# Substitutions in a nanobody against a tail fiber assembly protein

The target was a tail fiber assembly protein from Enterobacterales.

Target sequence: MKYYKDKDNIIYAYDAYGTQDSFIKDGLVLITRSEARAIINPPLTKEQEIVNAEQRKNFLINFASSVIQPLADAKAGGYIVDLDIPKLEEWQRYRYALTKVDTSNAPDVIFPTAPSE

Starting nanobody (VHH) binder, numbered sequentially along the chain: QVQLVESGGGLVQAGGSLRLSCAASGRIYSIYTMAWFRRAPGKEREFVAAIDWSNGRAYYTDSVKGRFTISRDHAKNTVSLQMNSLRPEDTAVYYCAAGTDDFIFEDDVTSWGQGTRVTVSA

This is the structural model for those sequences.
């Protein structure tokens, strides 16, 4: 993709092979993909990156809890189907692993891989 | 992997408002960014707004800043676009988009909605 900006920092993308070049407005400035990204999503501070990682961690824990709760209820009630027993265990291990994620090294945080569906 | 369904498009007079909604389903835990793009007749699809799914940080193209607001709701797995002070040049098909990275270019979109038409009459 080729990226351009106008004087108001609106970003335009065209194919790299020139098949759309006749549609490119006059007065646009060719920019790199990295420059286009920086205009739309300016670099974050270290503190902002840590907050982002914490919020991602919390989102994933809450999502895992929503998967776990009905399965755990079914197991406790004695009506869980056999296929769901390993599914419950995988999601419980995933949620536990998430609680161990250290976000202080953001953006270089490694999140565990969610169970396959 | 993620399915996106838009709603809320329609016909509105200039100066009016619309709210678009996009429901996400499937592997929602893989979503990093949700966005709105639009395609006006005879034009290329362009970025409108994006929101970081986890932290709610929003980004806008300059032509909609101050008029449009993107928001997300984790409980409903939706992203919304509140469009105020609409202008005839906002007439377009609006597309909901999702990606697995923290940027929102068309070629980085991993899932698209079907689009919802917004027509702003003078």
């Amino acid at each position: 993709m080729k990226y351009y900006k106008d004087k108001d920092n609106i970003i335009y993308a065209y194919d790299a092979y020139g098949t759309q070049d006749s549609f490119i407005k006059d007065g646009l400035v060719l920019i790199t993909r990295s420059e286009a990204r920086a205009i739309i999503n300016p670099p974050l501070t270290k503190e902002q990156e840590i907050v982002n990682a914490e919020q991602r961690k919390n989102f994933l824990i809450n999502f895992a809890s929503s998967v776990i709760q009905p399965l755990a209820d079914a197991k406790a009630g004695g009506y869980i189907v056999d296929l769901d027993i390993p599914k419950l265990e995988e999601w419980q291990r995933y949620r536990y692993a998430l609680t161990k994620v250290d976000t202080s090294n953001a953006p270089d945080v490694i999140f565990p891989t969610a169970p396959s569906e | 992997q993620v399915q996106l369904v838009e709603s809320g498009g329609g016909l509105v007079q200039a100066g009016g408002s619309l709210r678009l909604s996009c429901a996400a389903s499937g592997r929602i835990y893989s979503i990093y960014t949700m966005a709105w793009f639009r395609r006006a007749p005879g034009k290329e699809r362009e970025f409108v707004a994006a929101i970081d799914w986890s932290n709610g940080r929003a980004y806008y193209t300059d032509s909609v800043k101050g008029r449009f607001t993107i928001s997300r709701d984790h409980a409903k797995n939706t992203v919304s676009l509140q469009m105020n002070s609409l202008r005839p040049e906002d007439t377009a098909v609006y597309y909901c988009a999702a990606g697995t990275d923290d940027f929102i270019f068309e070629d980085d979109v991993t899932s698209w909605g079907q689009g919802t038409r917004v027509t702003v009459s003078a």

All structures and binding effects described here came from computation, not measurement.

## Step 1: tyrosine 29 to histidine

Histidine in place of the binder's Tyr29, in CDR1, left predicted affinity about the same. Neither this variant nor the starting design could be placed reliably on the target, so contacts could not be compared. The starting design remained the baseline.

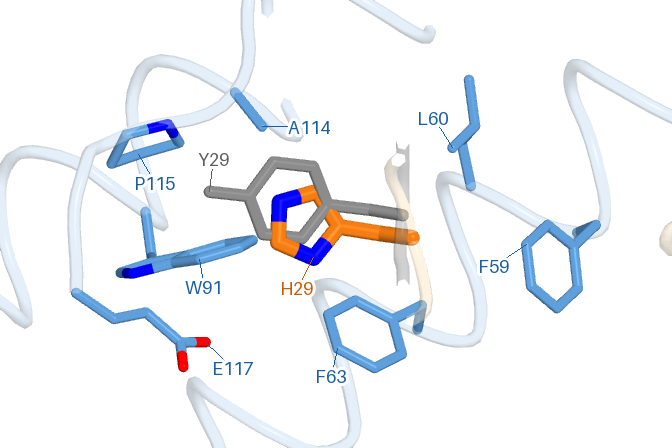
Tyrosine 29 to histidine, with the old side chain gray, the new one orange, and target residues including Phe63 and Trp91 blue. Throughout, dashed lines are the polar contacts of just the one model drawn; the text counts only contacts that most of the models share.

## Step 2: serine 54 to glutamate

Glutamate at binder position 54 was computed to be unfavorable and was dropped. It added length and negative charge to CDR2, but without a dependable pose neither property could be blamed.

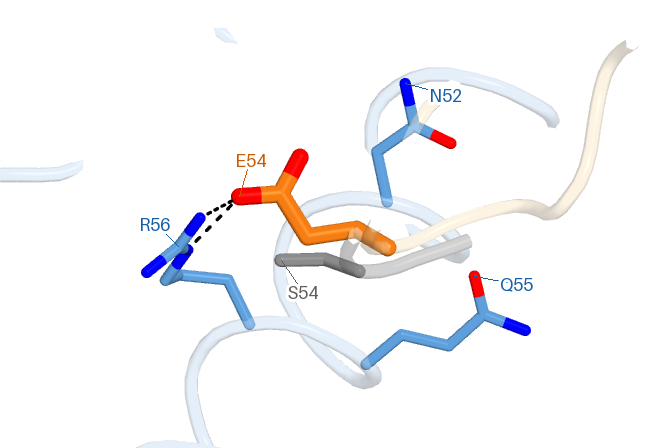
Serine 54 to glutamate, with target Asn52, Gln55 and Arg56.

## Step 3: isoleucine 28 to glutamine

Replacing binder Ile28 with glutamine was expected neither to help nor to hurt. Trading a hydrophobic CDR1 side chain for a polar amide left the binding mode unresolved, and the baseline stood.

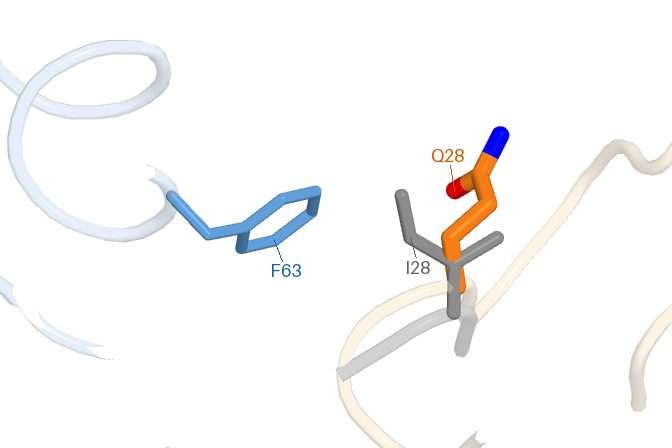
Isoleucine 28 to glutamine, with target Phe63.

## Step 4: tryptophan 53 to leucine

Predicted affinity decreased when binder Trp53 became leucine. The smaller side chain offered less surface for packing, a possible cause that the uncertain structures could not confirm. Tryptophan was retained.

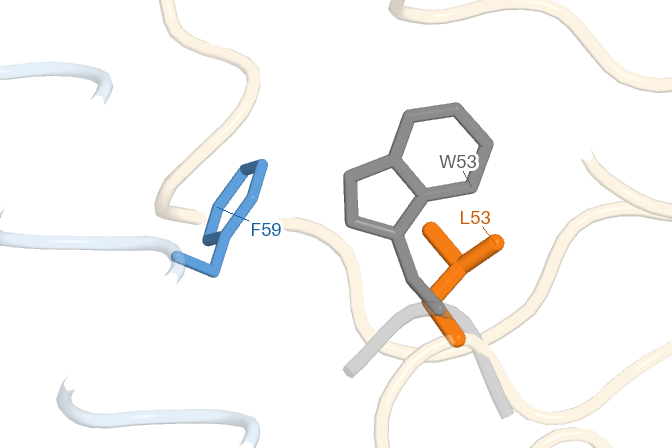
Tryptophan 53 to leucine, with target Phe59.

## Step 5: serine 54 to alanine

Alanine at binder position 54 made little difference to predicted affinity and was not adopted. Removing the hydroxyl appeared easier to tolerate than introducing glutamate, although no trustworthy contacts showed why.

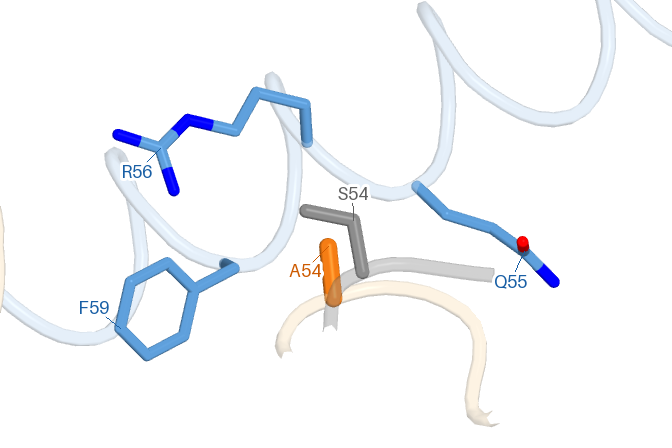
Serine 54 to alanine, with target Gln55, Arg56 and Phe59.

## Step 6: tyrosine 29 to histidine, tyrosine 32 to phenylalanine, asparagine 55 to aspartate

Together, these substitutions were expected to hurt, and the set was discarded. They altered two CDR1 rings and added a charge to CDR2, with the pose still unsettled. His29 alone had been neutral in the binder, but that did not identify the cause here.

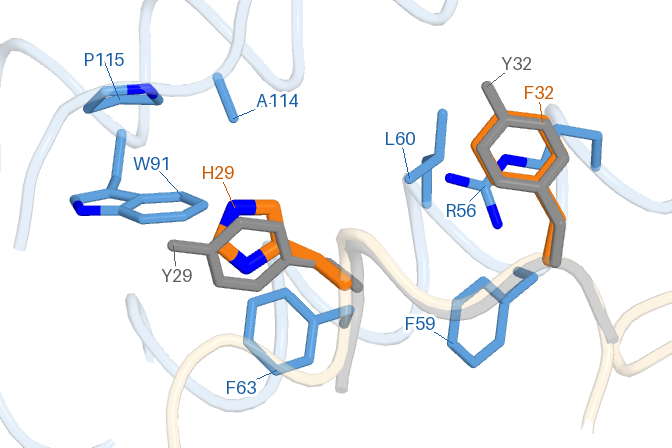
Tyrosine 29 to histidine and tyrosine 32 to phenylalanine, with target Arg56, Phe63 and Trp91.

## Step 7: arginine 57 to asparagine, isoleucine 104 to glutamate, phenylalanine 105 to alanine

This combination was computed to be unfavorable. It made the binder more negative and stripped hydrophobic surface from CDR3, but no reliable structure tied either change to the result. The baseline was unchanged.

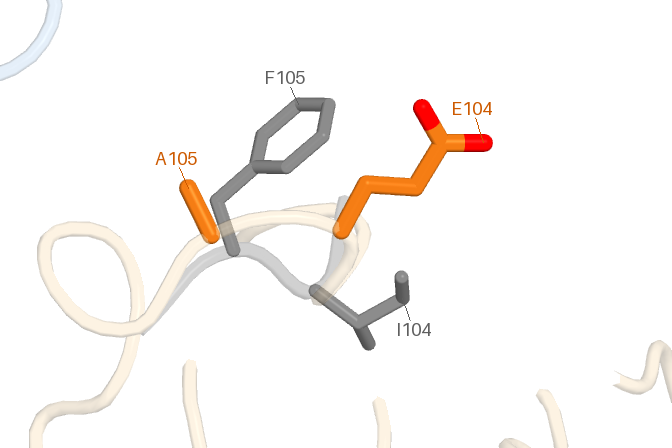
Phenylalanine 105 to alanine and isoleucine 104 to glutamate, with the old binder overlaid on the new pose and no target residue near enough to draw.

## Step 8: tryptophan 53 to tyrosine, arginine 57 to tyrosine, isoleucine 104 to valine

Predicted affinity held roughly level with these substitutions, which were not kept. Binder position 53 stayed aromatic and position 104 stayed hydrophobic, which may have made them tolerable, though the placement remained uncertain.

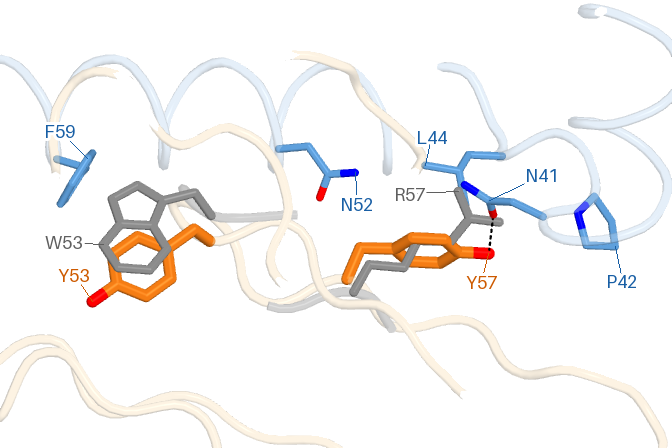
Arginine 57 to tyrosine and tryptophan 53 to tyrosine, with target Asn41, Leu44 and Phe59.

## Step 9: serine 54 to glutamine, asparagine 55 to serine, phenylalanine 103 to aspartate

With this set, predicted affinity decreased, so the baseline stayed. Two polar CDR2 residues changed size and a CDR3 ring gave way to a carboxylate. No credible pose emerged to explain the loss.

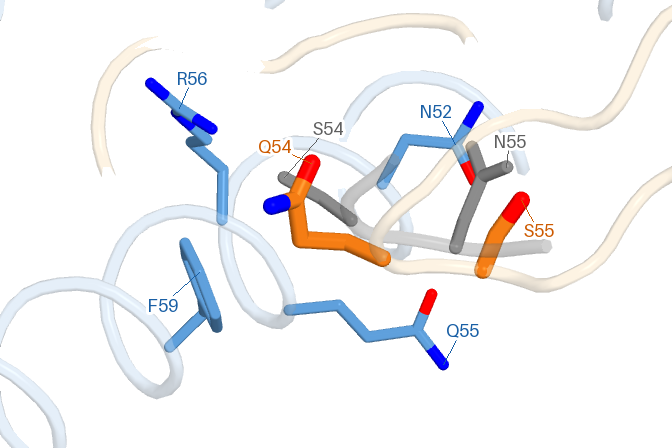
Serine 54 to glutamine and asparagine 55 to serine, with target Asn52, Gln55 and Arg56.

## Step 10: asparagine 55 to aspartate

With aspartate alone replacing binder Asn55, the modelled interface improved greatly, and this variant became the baseline. The previously unplaced binder now took a well-defined pose, in which its Asp55 lay against target Asn52 and hydrogen-bonded to it.

Aspartate is close to asparagine in shape, but its carboxylate is a stronger hydrogen-bond acceptor, which plausibly suited the target's amide. The same substitution had been part of the unfavorable set in step 6, showing how companions can mask a useful change.

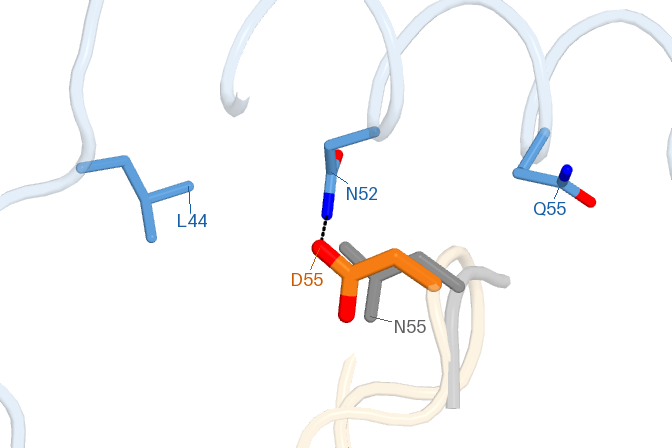
Asparagine 55 to aspartate, with target Leu44, Asn52 and Gln55.

## Step 11: aspartate 102 to asparagine

Asparagine at binder position 102 was computed to be about neutral. Both residues made a backbone hydrogen bond to target Arg37, an interaction that needs no side-chain charge. Elsewhere, binder Tyr59 gained packing against target Ile40, while binder Asp107 lost its contact with target Met1 and its hydrogen bond to target Tyr3. These shifts may have offset each other, and the baseline was retained.

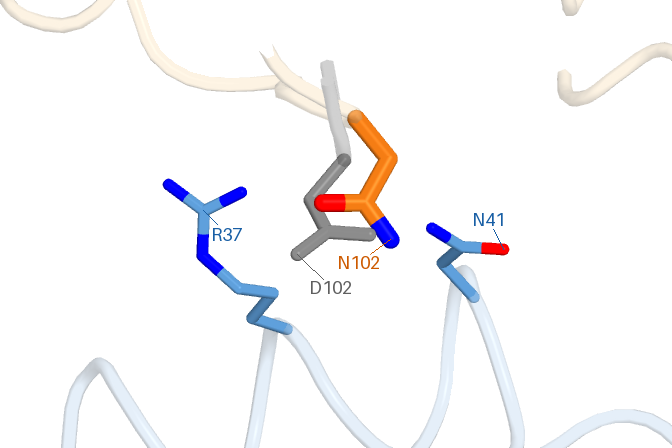
Aspartate 102 to asparagine, with target Arg37 and Asn41.

## Step 12: tyrosine 32 to phenylalanine

When binder Tyr32 became phenylalanine, the modelled interface deteriorated sharply. The tyrosine had both rested against target Arg56 and hydrogen-bonded to it, whereas the variant had no dependable pose. The hydroxyl therefore seemed important in this particular baseline, which kept its tyrosine.

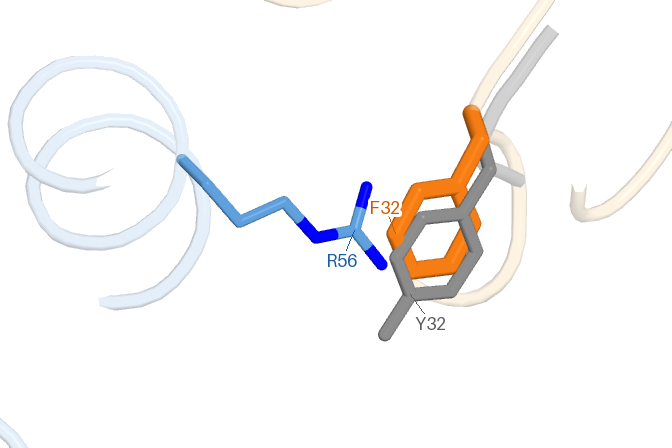
Tyrosine 32 to phenylalanine, with target Arg56.

## Step 13: arginine 27 to serine

Shortening binder Arg27 to serine left predicted affinity essentially unchanged. The arginine had formed a salt bridge with target Glu117 and a hydrogen bond to the backbone of target Ser116, while serine made no lasting contact. Those interactions lay at the target's C-terminus, where mobility and exposure to water may have limited their worth. The substitution was not carried forward.

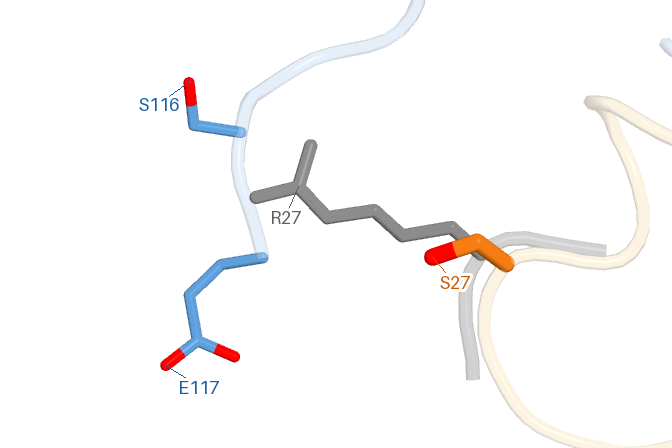
Arginine 27 to serine, with target Ser116 and Glu117.

## Step 14: aspartate 55 to asparagine, aspartate 101 to arginine, aspartate 107 to glutamate

These substitutions were expected to hurt substantially and were rejected. Local contacts explained little. Binder Asn55 still hydrogen-bonded to target Asn52, though its packing moved to target Gln55. Binder position 101 made no stable contact either way, and binder Glu107 preserved the contacts with target Met1 and Tyr3 while adding a salt bridge to target Arg33.

Losses appeared in CDR1, where binder Ile28 left target Phe59, binder Tyr32 lost its hydrogen bond to target Arg56, and binder Arg27 lost its salt bridge. Reversing step 10 was a plausible cause, but its share was not isolated.

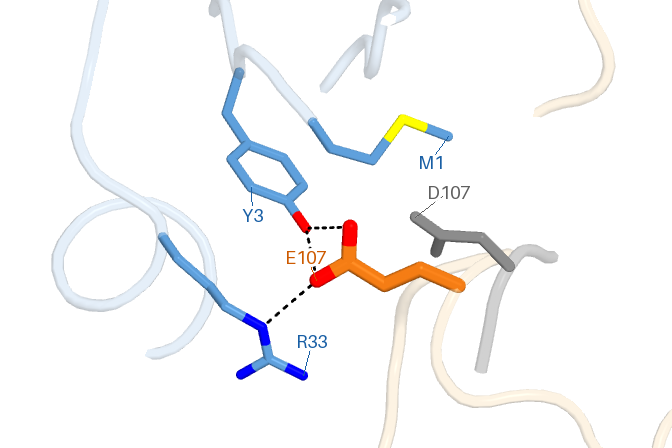
Aspartate 107 to glutamate, with target Met1, Tyr3 and Arg33.

## Step 15: tyrosine 29 to leucine, aspartate 52 to methionine, phenylalanine 105 to aspartate

Predicted affinity decreased steeply with this set, and the binder could no longer be placed reliably. In the baseline, which was kept, binder Tyr29 nestled against target Phe63, Trp91 and Ala114 and made a backbone hydrogen bond to target Arg56. Binder Asp52 hydrogen-bonded to target Asn52, and binder Phe105 lay against target Tyr3, Ala36 and Ile40. Losing either ring from its largely nonpolar patch, or losing the polar partner of target Asn52, could have contributed.

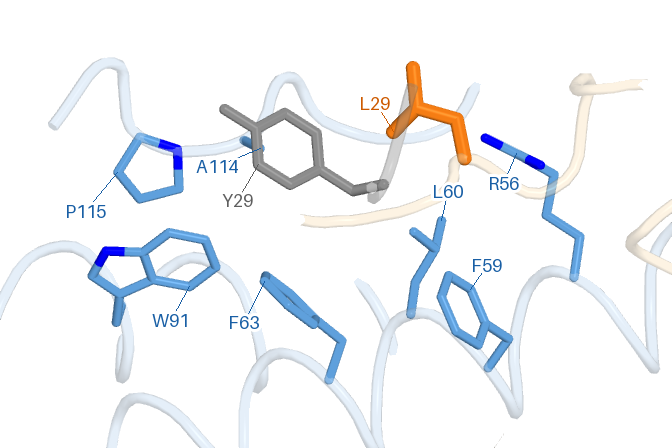
Tyrosine 29 to leucine, with the variant overlaid on the earlier design's pose beside target Phe63, Trp91 and Ala114.

## Step 16: tyrosine 32 to phenylalanine, aspartate 102 to asparagine, phenylalanine 103 to isoleucine

This combination was computed to be favorable and became the baseline. Binder Phe32 still packed against target Arg56, without the tyrosine's hydrogen bond. Binder Asn102 kept the backbone bond to target Arg37 and added a hydrogen bond to target Asn41. Neither residue at binder position 103 touched the target consistently.

Farther away, the binder's framework Glu44 gained packing against target Met1 and backbone-mediated hydrogen bonds with target Met1 and Asp15. Binder Arg27 lost its salt bridge, and binder Phe105 moved off target Ala36 and Ile40.

On their own, the binder's Phe32 had been strongly unfavorable and its Asn102 neutral, while Ile103 was never tried singly. The substitutions probably depended on one another, and none could take sole credit.

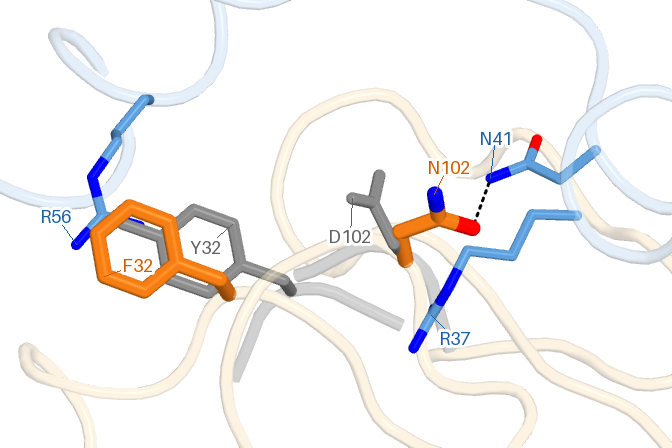
Aspartate 102 to asparagine and tyrosine 32 to phenylalanine, with target Arg37, Asn41 and Arg56.

## Step 17: tyrosine 29 to valine, tyrosine 59 to phenylalanine, phenylalanine 105 to tyrosine

The modelled interface deteriorated severely under these substitutions, leaving no well-defined pose, and the baseline stood. Binder Tyr29 had contacted target Phe63, Trp91 and Ala114; binder Tyr59 had covered target Ile40 and Asn41; and binder Phe105 had met target Tyr3, Arg33 and Arg37. Valine was perhaps too short for the aromatic patch, although removing a hydroxyl at position 59 or adding one at 105 may also have mattered.

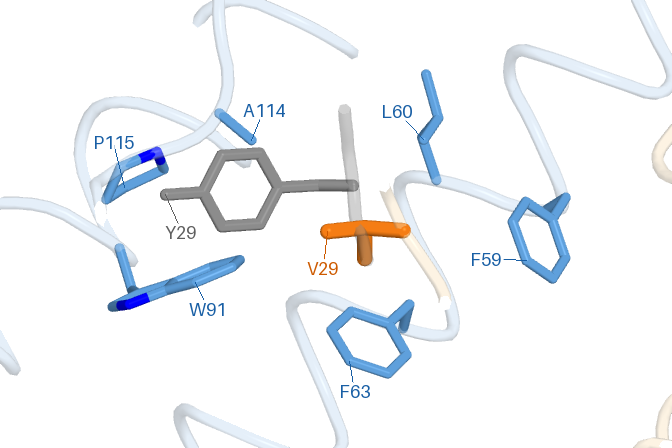
Tyrosine 29 to valine, with target Phe59, Phe63, Trp91 and Ala114.

## Step 18: glycine 26 to phenylalanine, tryptophan 53 to threonine, phenylalanine 105 to glutamine

This set was computed to be strongly unfavorable and was discarded, its pose having become uncertain. Binder Trp53 had leaned on target Phe59, and binder Phe105 on target Tyr3, Arg33 and Arg37. Smaller polar side chains probably could not replace that packing. Binder Gly26 had made no persistent contact, but phenylalanine there might have restricted the shape of CDR1.

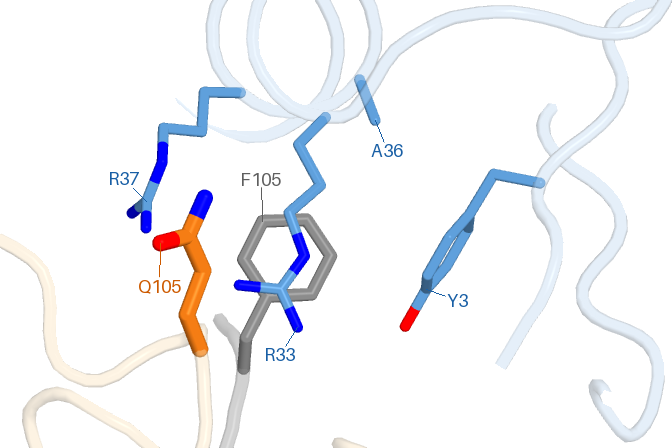
Phenylalanine 105 to glutamine, with the variant overlaid on the earlier design's pose beside target Tyr3, Arg33, Ala36 and Arg37.

## The resulting design and what the predictions favored

The best design came from step 16, with predicted binding far better than at the start. It carried tyrosine 32 to phenylalanine, asparagine 55 to aspartate, aspartate 102 to asparagine and phenylalanine 103 to isoleucine.

Final sequence: QVQLVESGGGLVQAGGSLRLSCAASGRIYSIFTMAWFRRAPGKEREFVAAIDWSDGRAYYTDSVKGRFTISRDHAKNTVSLQMNSLRPEDTAVYYCAAGTDNIIFEDDVTSWGQGTRVTVSA

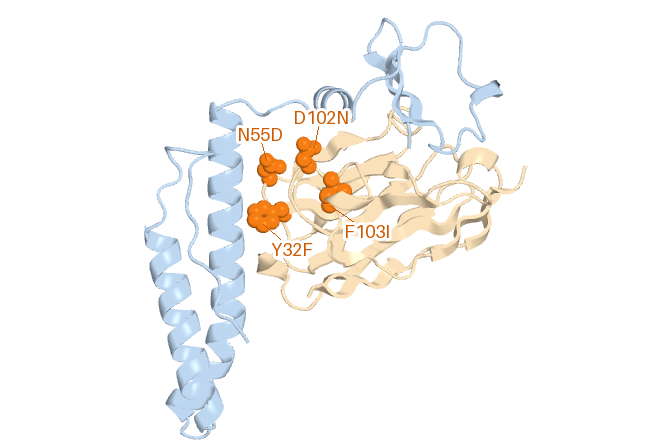
The whole final complex, with the target pale blue, the binder pale orange and the side chains that differ from the start as orange spheres.

The predictions most clearly favored aspartate at binder position 55, which joined binder Asp52 in hydrogen-bonding to target Asn52. They also favored a design with large hydrophobic side chains on the target's aromatic surface: binder Ile28 and Trp53 against target Phe59, and binder Tyr29 against target Phe63 and Trp91. An aromatic ring at binder position 32 met target Arg56, with phenylalanine favored only alongside the binder's Asn102 and Ile103.

Along the target stretch from Arg33 to Asn41, the favored design combined packing from binder Tyr59, Ile104 and Phe105 with hydrogen bonds from binder Arg57 and Asn102. The binder's acidic Asp107 and Asp108 paired with target Arg33 and Arg37, respectively, and its framework Glu44, Glu46 and Asp62 reached the target's N-terminal region.

The predictions argued against leucine at binder position 53 and glutamate at 54. They also disfavored small aliphatic residues at 29 and small or polar ones at 105, though that evidence came only from combinations. The salt bridge to the target's C-terminus appeared dispensable, so the predicted priorities were the carboxylates facing target Asn52 and the aromatic packing across the binder's loops.